Substitutions at the interface between a nanobody and a GCN5 family acetyltransferase

The target was a Vibrionaceae GCN5 family acetyltransferase, or possibly one domain of it: MEISIINLNESHARSISKLISPLVEKYIFPTIDISMRHILLDSMSTENIEKYLASDYQYIGAFNEKSEIVGVAAIRGGTHLYHLFVRDDYQGNGLSRQLWQQIKYEVIDEKHPGRFTVNSSVNAESVYLKLGFQRMDGIRNRNGMVDIPMVLEPA

The starting binder was a 122-residue nanobody: QVQLVESGGGSVQPGESLRLSCQASGRLSDFSRVAWYRQAPGKQRELVARIRGGAYTAYGDSAWGRFTISRDNTRNTVYLQMTSLNVEDTAVYYCNGRLGLITPPRTRPHYWGRGTQVTVSS

The predicted pose of the binder on its target:
């Protein structure tokens, strides 16, 4: 099973949205208030992902042999891991770790501070713990949007 | 096959401004990072500014606050707007691009322009 990983640009926004929206519905919706679901899903629309790609976000994607996107990672401002999603049938084989290592390597340059953050969903915390992130303050609830802020300090 | 061509260099007096352009022969959107470096005679080449993605910018210490990098993918061009120039800004300015292809941790090909001279003297 061959996987290729590339940097993404605005032409990939639709593919990104189509990948992550069902995963958000399956894994994140159960952990947040119903009132927040449309807000969260709207943030992952093609239009909004186009805006992120035109701004200080950087995205990479993993593609299978059929040229289907099967995983994505995104960092905002070089330090904040914004998205890390893997299609269900590709989970459990280290692809999240591979995407994380690749995007980390991609964003490190002469001006990088060496520190990373993520706001994990409740269901994803174990993934980020295995990547070396640690909780900052525990579970956060902001008007029904529930997450776990975490940090990775320089080695 | 892909080329980066700088333009806009020249001679100016201290306090004046210049705008450098770096034009790509292929699609600029294929570059994940575009940067300006400079090299003065007898000195090491140094980062002036870089842009990643659409607008994630950073600046070298000597350029901070005076220079602005921007990219326009529709014109296939990255700009460096330089203001408040002083004699220490005299150098050859190089455009550098790194393609958005990711491989396992290792160096990726960089594309360099031939440079454009900026001279600041009274």
């Amino acid at each position: 099973m061959e996987i290729s990983i590339i940097n993404l640009n605005e032409s990939h926004a639709r593919s990104i949205s189509k990948l992550i929206s069902p995963l958000v519905e399956k894994y994140i919706f159960p952990t947040i208030d119903i009132s927040m679901r449309h807000i969260l899903l709207d943030s992952m629309s093609t239009e909004n992902i186009e805006k992120y790609l035109a701004s200080d976000y950087q995205y990479i994607g993993a593609f299978n042999e059929k040229s289907e996107i099967v995983g994505v990672a995104a960092i905002r401002g070089g330090t904040h891991l914004y998205h890390l999603f893997v299609r269900d049938d590709y989970q459990g084989n280290g692809l999240s770790r591979q995407l994380w290592q690749q995007i980390k390597y991609e964003v490190i340059d002469e001006k990088h501070p060496g520190r990373f953050t993520v706001n994990s969903s409740v269901n994803a915390e174990s993934v980020y713990l295995k990547l070396g992130f640690q909780r900052m303050d525990g579970i956060r609830n902001r008007n029904g949007m529930v997450d776990i802020p975490m940090v990775l300090e320089p080695a | 096959q892909v080329q980066l061509v700088e333009s806009g260099g020249g001679s100016v007096q201290p306090g004046e401004s210049l705008r450098l352009s770096c034009q790509a022969s292929g699609r600029l959107s294929d570059f994940s990072r575009v940067a300006w470096y400079r090299q003065a005679p007898g000195k090491q080449r140094e980062l002036v500014a870089r842009i990643r993605g659409g607008a994630y910018t950073a600046y070298g210490d000597s350029a901070w606050g005076r220079f602005t990098i921007s990219r326009d993918n529709t014109r296939n061009t990255v700009y460096l707007q330089m203001t408040s120039l002083n004699v220490e800004d005299t150098a050859v300015y190089y455009c550098n691009g790194r393609l958005g292809l990711i491989t396992p941790p290792r160096t990726r090909p960089h594309y360099w322009g031939r440079g454009t001279q900026v001279t600041v003297s009274s």

All structures and effects on binding were computed from models of the complex, and none was measured. Numbering is sequential along each chain and follows no antibody scheme.

The site included a charged stretch, where target Glu106 met binder Ser32 and Arg108, Asp109 met Arg50 and Arg52, Glu110 met Arg33 and Tyr37, and Lys111 met Leu47 and Asp61. The binder's CDR2 loop also lay against the target loops around Ser55 and Gly77, while CDR3 reached a hydrophobic patch at target Ile5, Ile6 and Ile60. Each mutant was made from, and compared with, the best design so far, here called the working design.

The first mutant changed arginine 52 to histidine, alanine 58 to tyrosine and arginine 106 to leucine. Arg52 had contacted target Gln58, Asp109 and the Glu106 backbone; the other two had grazed target Lys111 and Tyr105, respectively. Predicted affinity decreased sharply. No reliable pose emerged, possibly because histidine is too short and too rarely charged to keep the salt bridge.

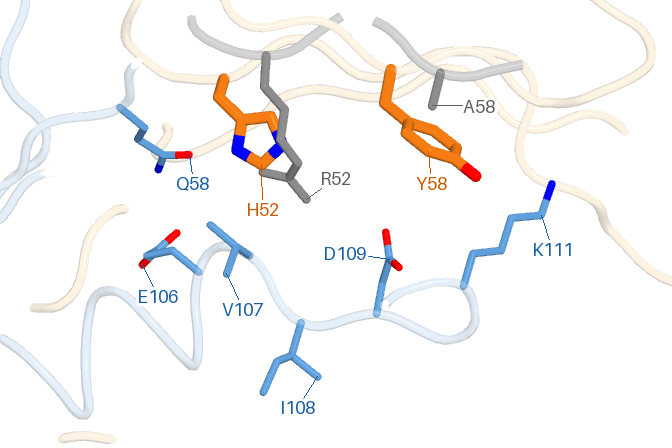
Arginine 52 to histidine and alanine 58 to tyrosine near target Asp109 and Lys111, with old side chains gray, new ones orange and target residues blue. In every panel, a dashed line is a polar contact in that particular model; the discussion ignores those that don't recur across predictions.

The second combined arginine 52 to phenylalanine, tyrosine 56 to phenylalanine and tyrosine 59 to leucine. Alongside the Arg52 contacts, Tyr56 had rested on target Asp56, Gly77 and Gly78, and Tyr59 had brushed target Lys111. The modelled hold was much looser. The binder could not be placed with confidence, and the lost charge or either lost hydroxyl may have contributed.

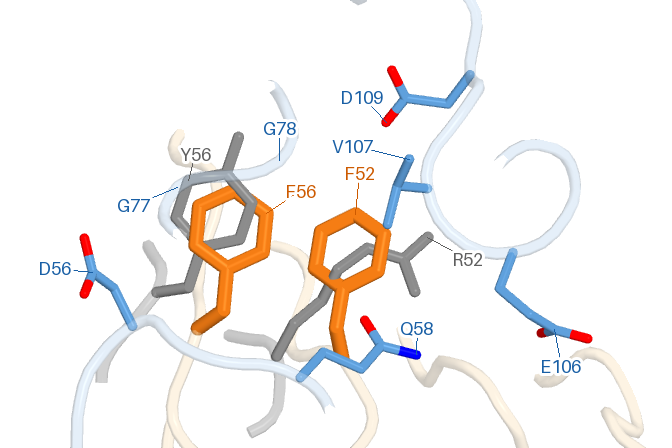
Tyrosine 56 and arginine 52 to phenylalanine, near target Asp56, Gly77 and Asp109.

Tyrosine 56 to phenylalanine then came with alanine 58 to valine and proline 104 to serine. Tyr56 had hydrogen-bonded to the target Gly77 backbone, Ala58 had made only slight contact, and Pro104 had no steady partner. The predictions suggested weaker binding. The pose was uncertain, and the missing hydroxyl was only one possible cause.

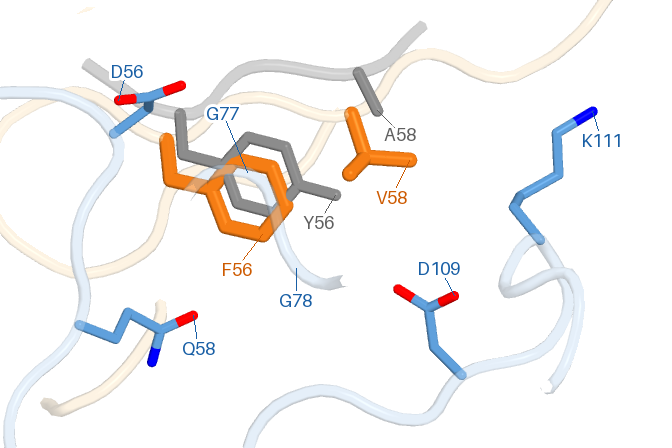
Tyrosine 56 to phenylalanine and alanine 58 to valine, near target Gly77 and Lys111.

Alanine 55 to glycine altered a CDR2 residue that lay against target Ser55 and shared a backbone hydrogen bond with it. The computed effect on binding was strongly detrimental, leaving no dependable pose. The methyl group probably supplied packing or restrained the loop.

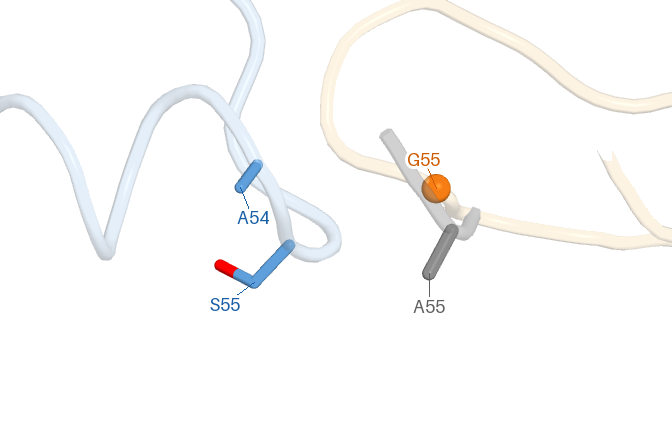
Alanine 55 to glycine, overlaid on the earlier pose beside target Ala54 and Ser55.

Next came arginine 52 to asparagine, glycine 53 to lysine and glycine 54 to alanine. Arg52 had paired with target Asp109, while the glycines had skimmed target Tyr57 and Leu53 to Ser55. Expected affinity fell steeply, with no settled pose. Either the lost arginine or crowding in the glycine turn could have been responsible.

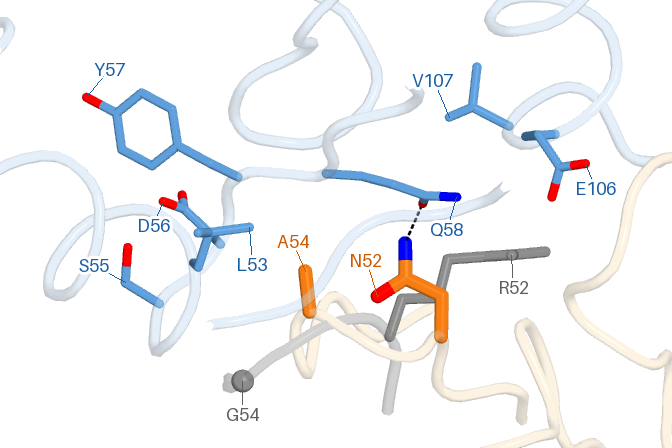
Arginine 52 to asparagine and glycine 54 to alanine, near target Ser55, Gln58 and Glu106.

The sixth mutant changed tyrosine 59 to serine, arginine 98 to lysine and isoleucine 102 to threonine. Tyr59 had brushed target Lys111, Arg98 had no steady partner, and Ile102 had nestled against target Ile5, Ile6, Ile60 and Gln102. The predicted hold was much tighter, and this became the working design. Lys98 formed a salt bridge with target Glu106, whereas Thr102 only grazed the hydrophobic patch and Ser59 made no lasting contact. Binder Arg33 gained a salt bridge to target Asp109 and binder Tyr37 packed against target Glu110, although Tyr56 and Arg52 lost their original hydrogen bonds to the target backbone. Better pairing with the acidic stretch plausibly outweighed the losses, but no single substitution could be credited.

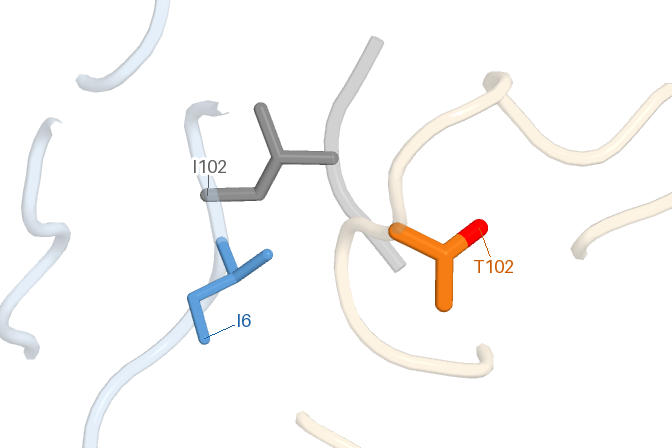
Isoleucine 102 to threonine beside target Ile6, with the old binder overlaid on the new pose.

Arginine 52 to alanine, glycine 53 to arginine and leucine 101 to aspartate followed. Arg52 had bonded to target Asp109 and the Val107 backbone, Gly53 had skimmed the surface, and Leu101 had contacted target Ile5 to Asn7, Gln102 and Glu106. Modelling indicated far weaker binding and gave no reliable pose. Likely costs were the lost salt bridge and a carboxylate facing hydrophobic and acidic neighbors.

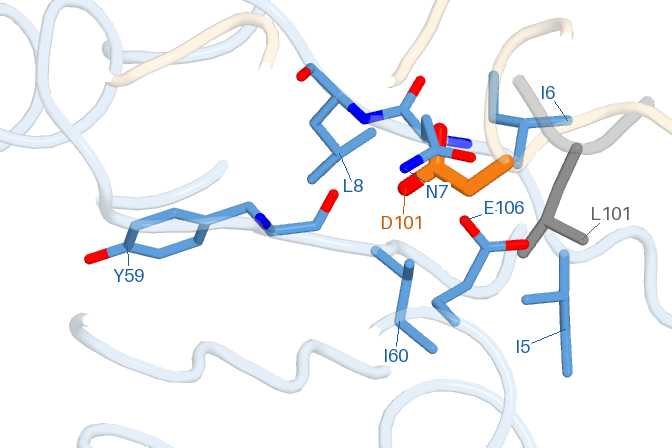
Leucine 101 to aspartate, overlaid on the earlier pose near target Ile5, Ile6 and Glu106.

Another mutant carried glycine 54 to asparagine, alanine 55 to glycine and threonine 102 to isoleucine. Gly54 and Ala55 had both shared backbone hydrogen bonds with target Ser55, and Thr102 had grazed target Ile5 and Ile6. The predicted effect was very unfavorable. The pose was unresolved, perhaps because the CDR2 turn was disturbed.

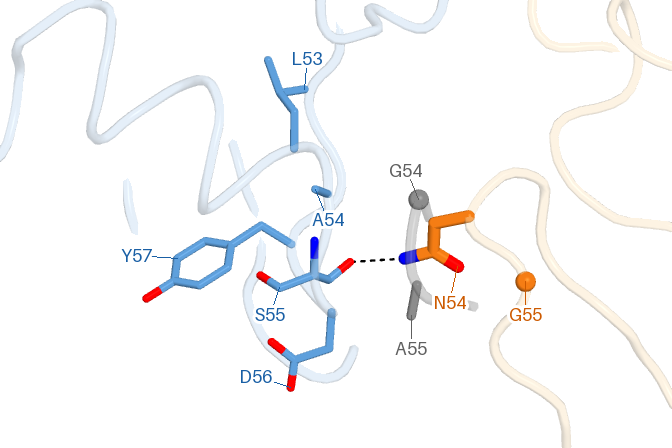
Glycine 54 to asparagine and alanine 55 to glycine, near target Ser55 and Asp56.

Serine 32 to lysine was combined with leucine 101 to isoleucine and threonine 103 to serine. Ser32 had lightly touched target Asn7, Gln58 and Glu106, Leu101 had occupied the hydrophobic patch, and Thr103 had leaned on target Ser4. Computed affinity dropped greatly. Without a trustworthy pose, added bulk in CDR1 could not be separated from altered packing in CDR3.

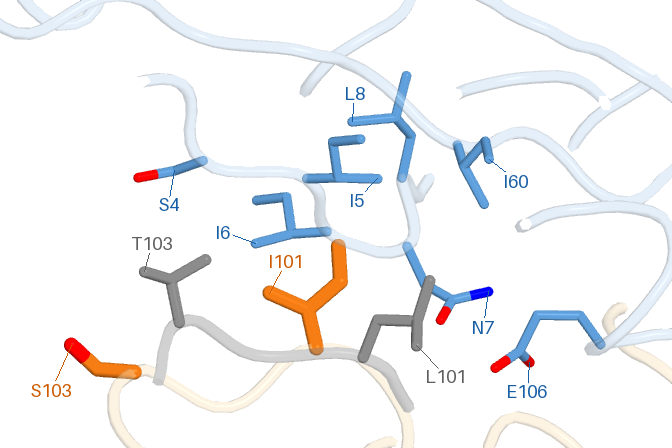
Leucine 101 to isoleucine and threonine 103 to serine, overlaid on the earlier pose near target Ser4 to Asn7.

Threonine 103 to isoleucine changed only the residue leaning on target Ser4. The modelled hold was tighter, and the substitution joined the working design. Ile103 packed against target Ile5 and Gln102 and made a backbone hydrogen bond with that same Ile5. Elsewhere, Arg52 traded packing on target Gln58 for Gly77, and Ala55 reached target Asp56. The larger, nonpolar side chain probably seated CDR3 better along the target strand.

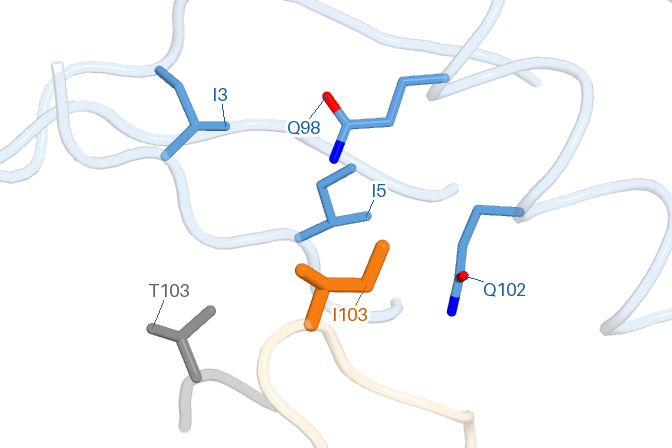
Threonine 103 to isoleucine near target Ile5 and Gln102, with the old binder overlaid on the new pose.

Arginine 52 to threonine, made alone, replaced a residue touching target Gly77, Gly78, Val107 and Asp109. Binding was predicted to weaken greatly, and no convincing pose remained. Threonine presumably lacked the reach and charge to span these partners.

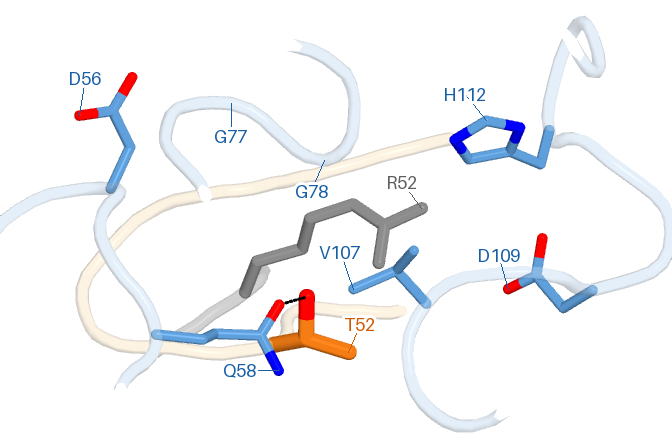
Arginine 52 to threonine near target Gly77, Val107 and Asp109.

Glycine 100 to lysine added a side chain where CDR3 had skimmed target Asn7 and Glu106. The computed effect was severely detrimental. With the pose uncertain, contacts offered no explanation, though the loop may have needed glycine's small size or backbone freedom.

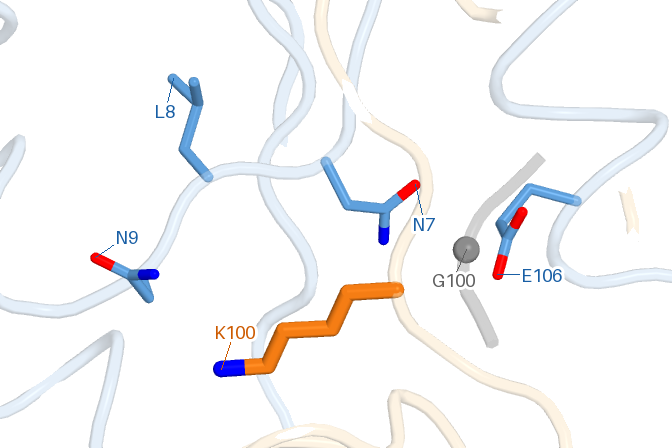
Glycine 100 to lysine, overlaid on the earlier pose near target Asn7 and Glu106.

The next mutant changed glycine 54 to isoleucine, isoleucine 103 to threonine and histidine 110 to aspartate. Gly54 and Ile103 had bonded to the backbones of target Ser55 and Ile5, respectively; His110 had no steady partner. Predicted affinity decreased markedly. Ile54 instead touched target Asn9, and both backbone bonds to target Ser55 disappeared. Thr103 hydrogen-bonded to target Ile5 but lacked isoleucine's packing, so both loops probably contributed.

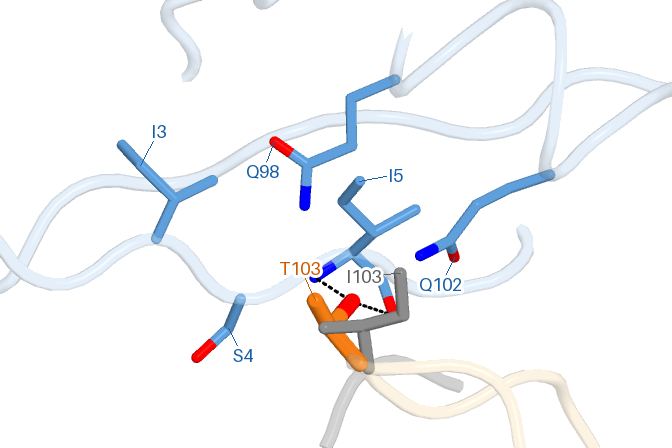
Isoleucine 103 to threonine near target Ile5 and Gln102.

Isoleucine 103 to alanine shortened the side chain lying on target Ile5 and Gln102. The expected hold was far looser, with no reliable pose. A methyl group was probably too small to cover this surface.

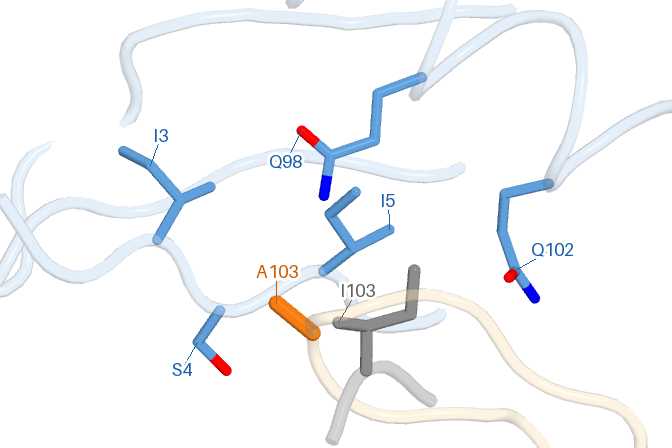
Isoleucine 103 to alanine near target Ile3, Ile5 and Gln102.

Arginine 50 to lysine came with glycine 53 to arginine and leucine 99 to proline. Arg50 had formed a salt bridge with target Asp109, Gly53 had grazed target Ser55, Tyr57 and Gln58, and Leu99 had no lasting contact. The models pointed to much weaker binding and left the pose unresolved. A shorter cation, a crowded turn or a proline-constrained CDR3 could each have contributed.

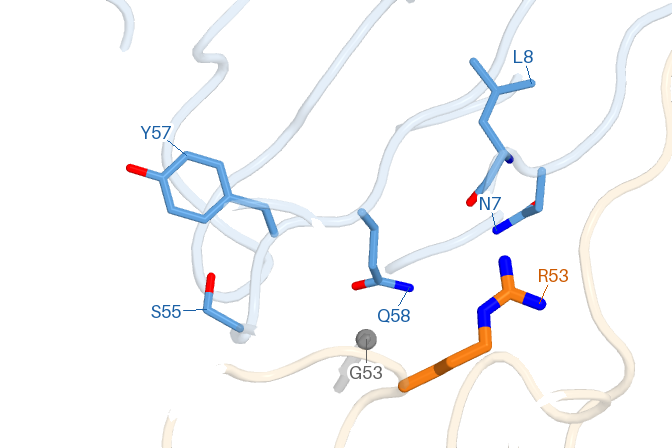
Glycine 53 to arginine, overlaid on the earlier pose near target Ser55, Tyr57 and Gln58.

Arginine 33 to asparagine, arginine 52 to tyrosine and glycine 53 to threonine replaced two partners of target Asp109 and the glycine beside target Tyr57. The predicted effect was highly unfavorable. No confident placement emerged, plausibly because two salt bridges were removed together.

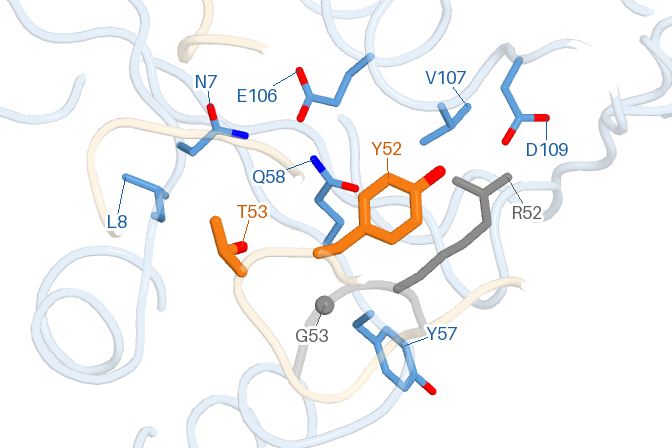
Arginine 52 to tyrosine and glycine 53 to threonine, near target Tyr57, Val107 and Asp109.

Alanine 55 to glycine recurred, with the alanine now resting on target Ser55 and Asp56. Modelled affinity fell substantially. The backbone bond to target Ser55 survived, but the pose shifted: Arg52 lost packing against target Gly77 and Gly78, and Tyr37 against target Glu110, while Leu101 gained it against target Ile5. The methyl group therefore seemed to help position the wider interface.

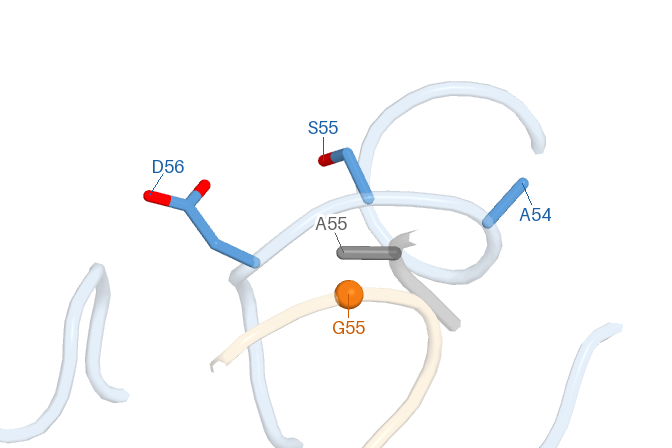
Alanine 55 to glycine beside target Ala54, Ser55 and Asp56.

The best design overall carried tyrosine 59 to serine, arginine 98 to lysine, isoleucine 102 to threonine and threonine 103 to isoleucine. Its interface was confidently modelled, and it was predicted to bind far better than the starting nanobody: QVQLVESGGGSVQPGESLRLSCQASGRLSDFSRVAWYRQAPGKQRELVARIRGGAYTASGDSAWGRFTISRDNTRNTVYLQMTSLNVEDTAVYYCNGKLGLTIPPRTRPHYWGRGTQVTVSS

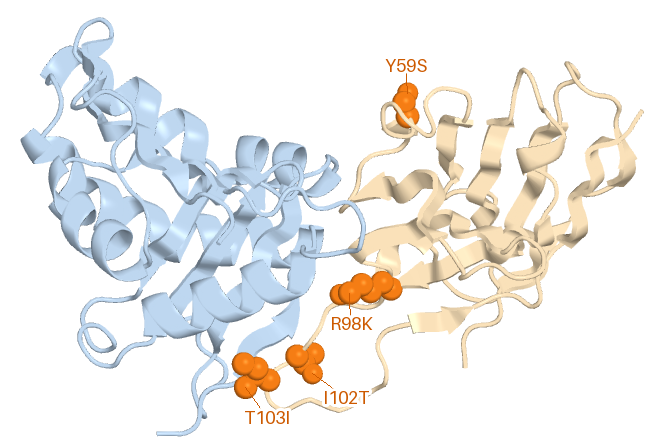
The final complex, with the target pale blue, the binder pale orange and the substituted side chains as orange spheres.

Taken together, the predictions favored long, positively charged side chains facing the target's acidic stretch: binder Arg33, Arg50 and Arg52 around target Asp109, and binder Lys98 at target Glu106. The evidence was clearest for Arg52, whereas Lys98 arrived only together with Ser59 and Thr102. The hydroxyl-bearing binder residues Ser32 and Tyr37 added hydrogen bonds to target Glu106 and Glu110. The models also favored a compact Gly53, Gly54 and Ala55 turn presenting its backbone to target Ser55, and sizeable nonpolar residues in CDR3, with Leu101 on target Tyr105 and Glu106 and, most clearly, Ile103 on target Ile5 and Gln102. Single substitutions argued against replacing Arg52, trimming Ala55 or Ile103, or putting lysine in place of Gly100. Larger residues at binder positions 53 and 54 and an acid at 101 also appeared unfavorable, although these were tested only alongside other substitutions.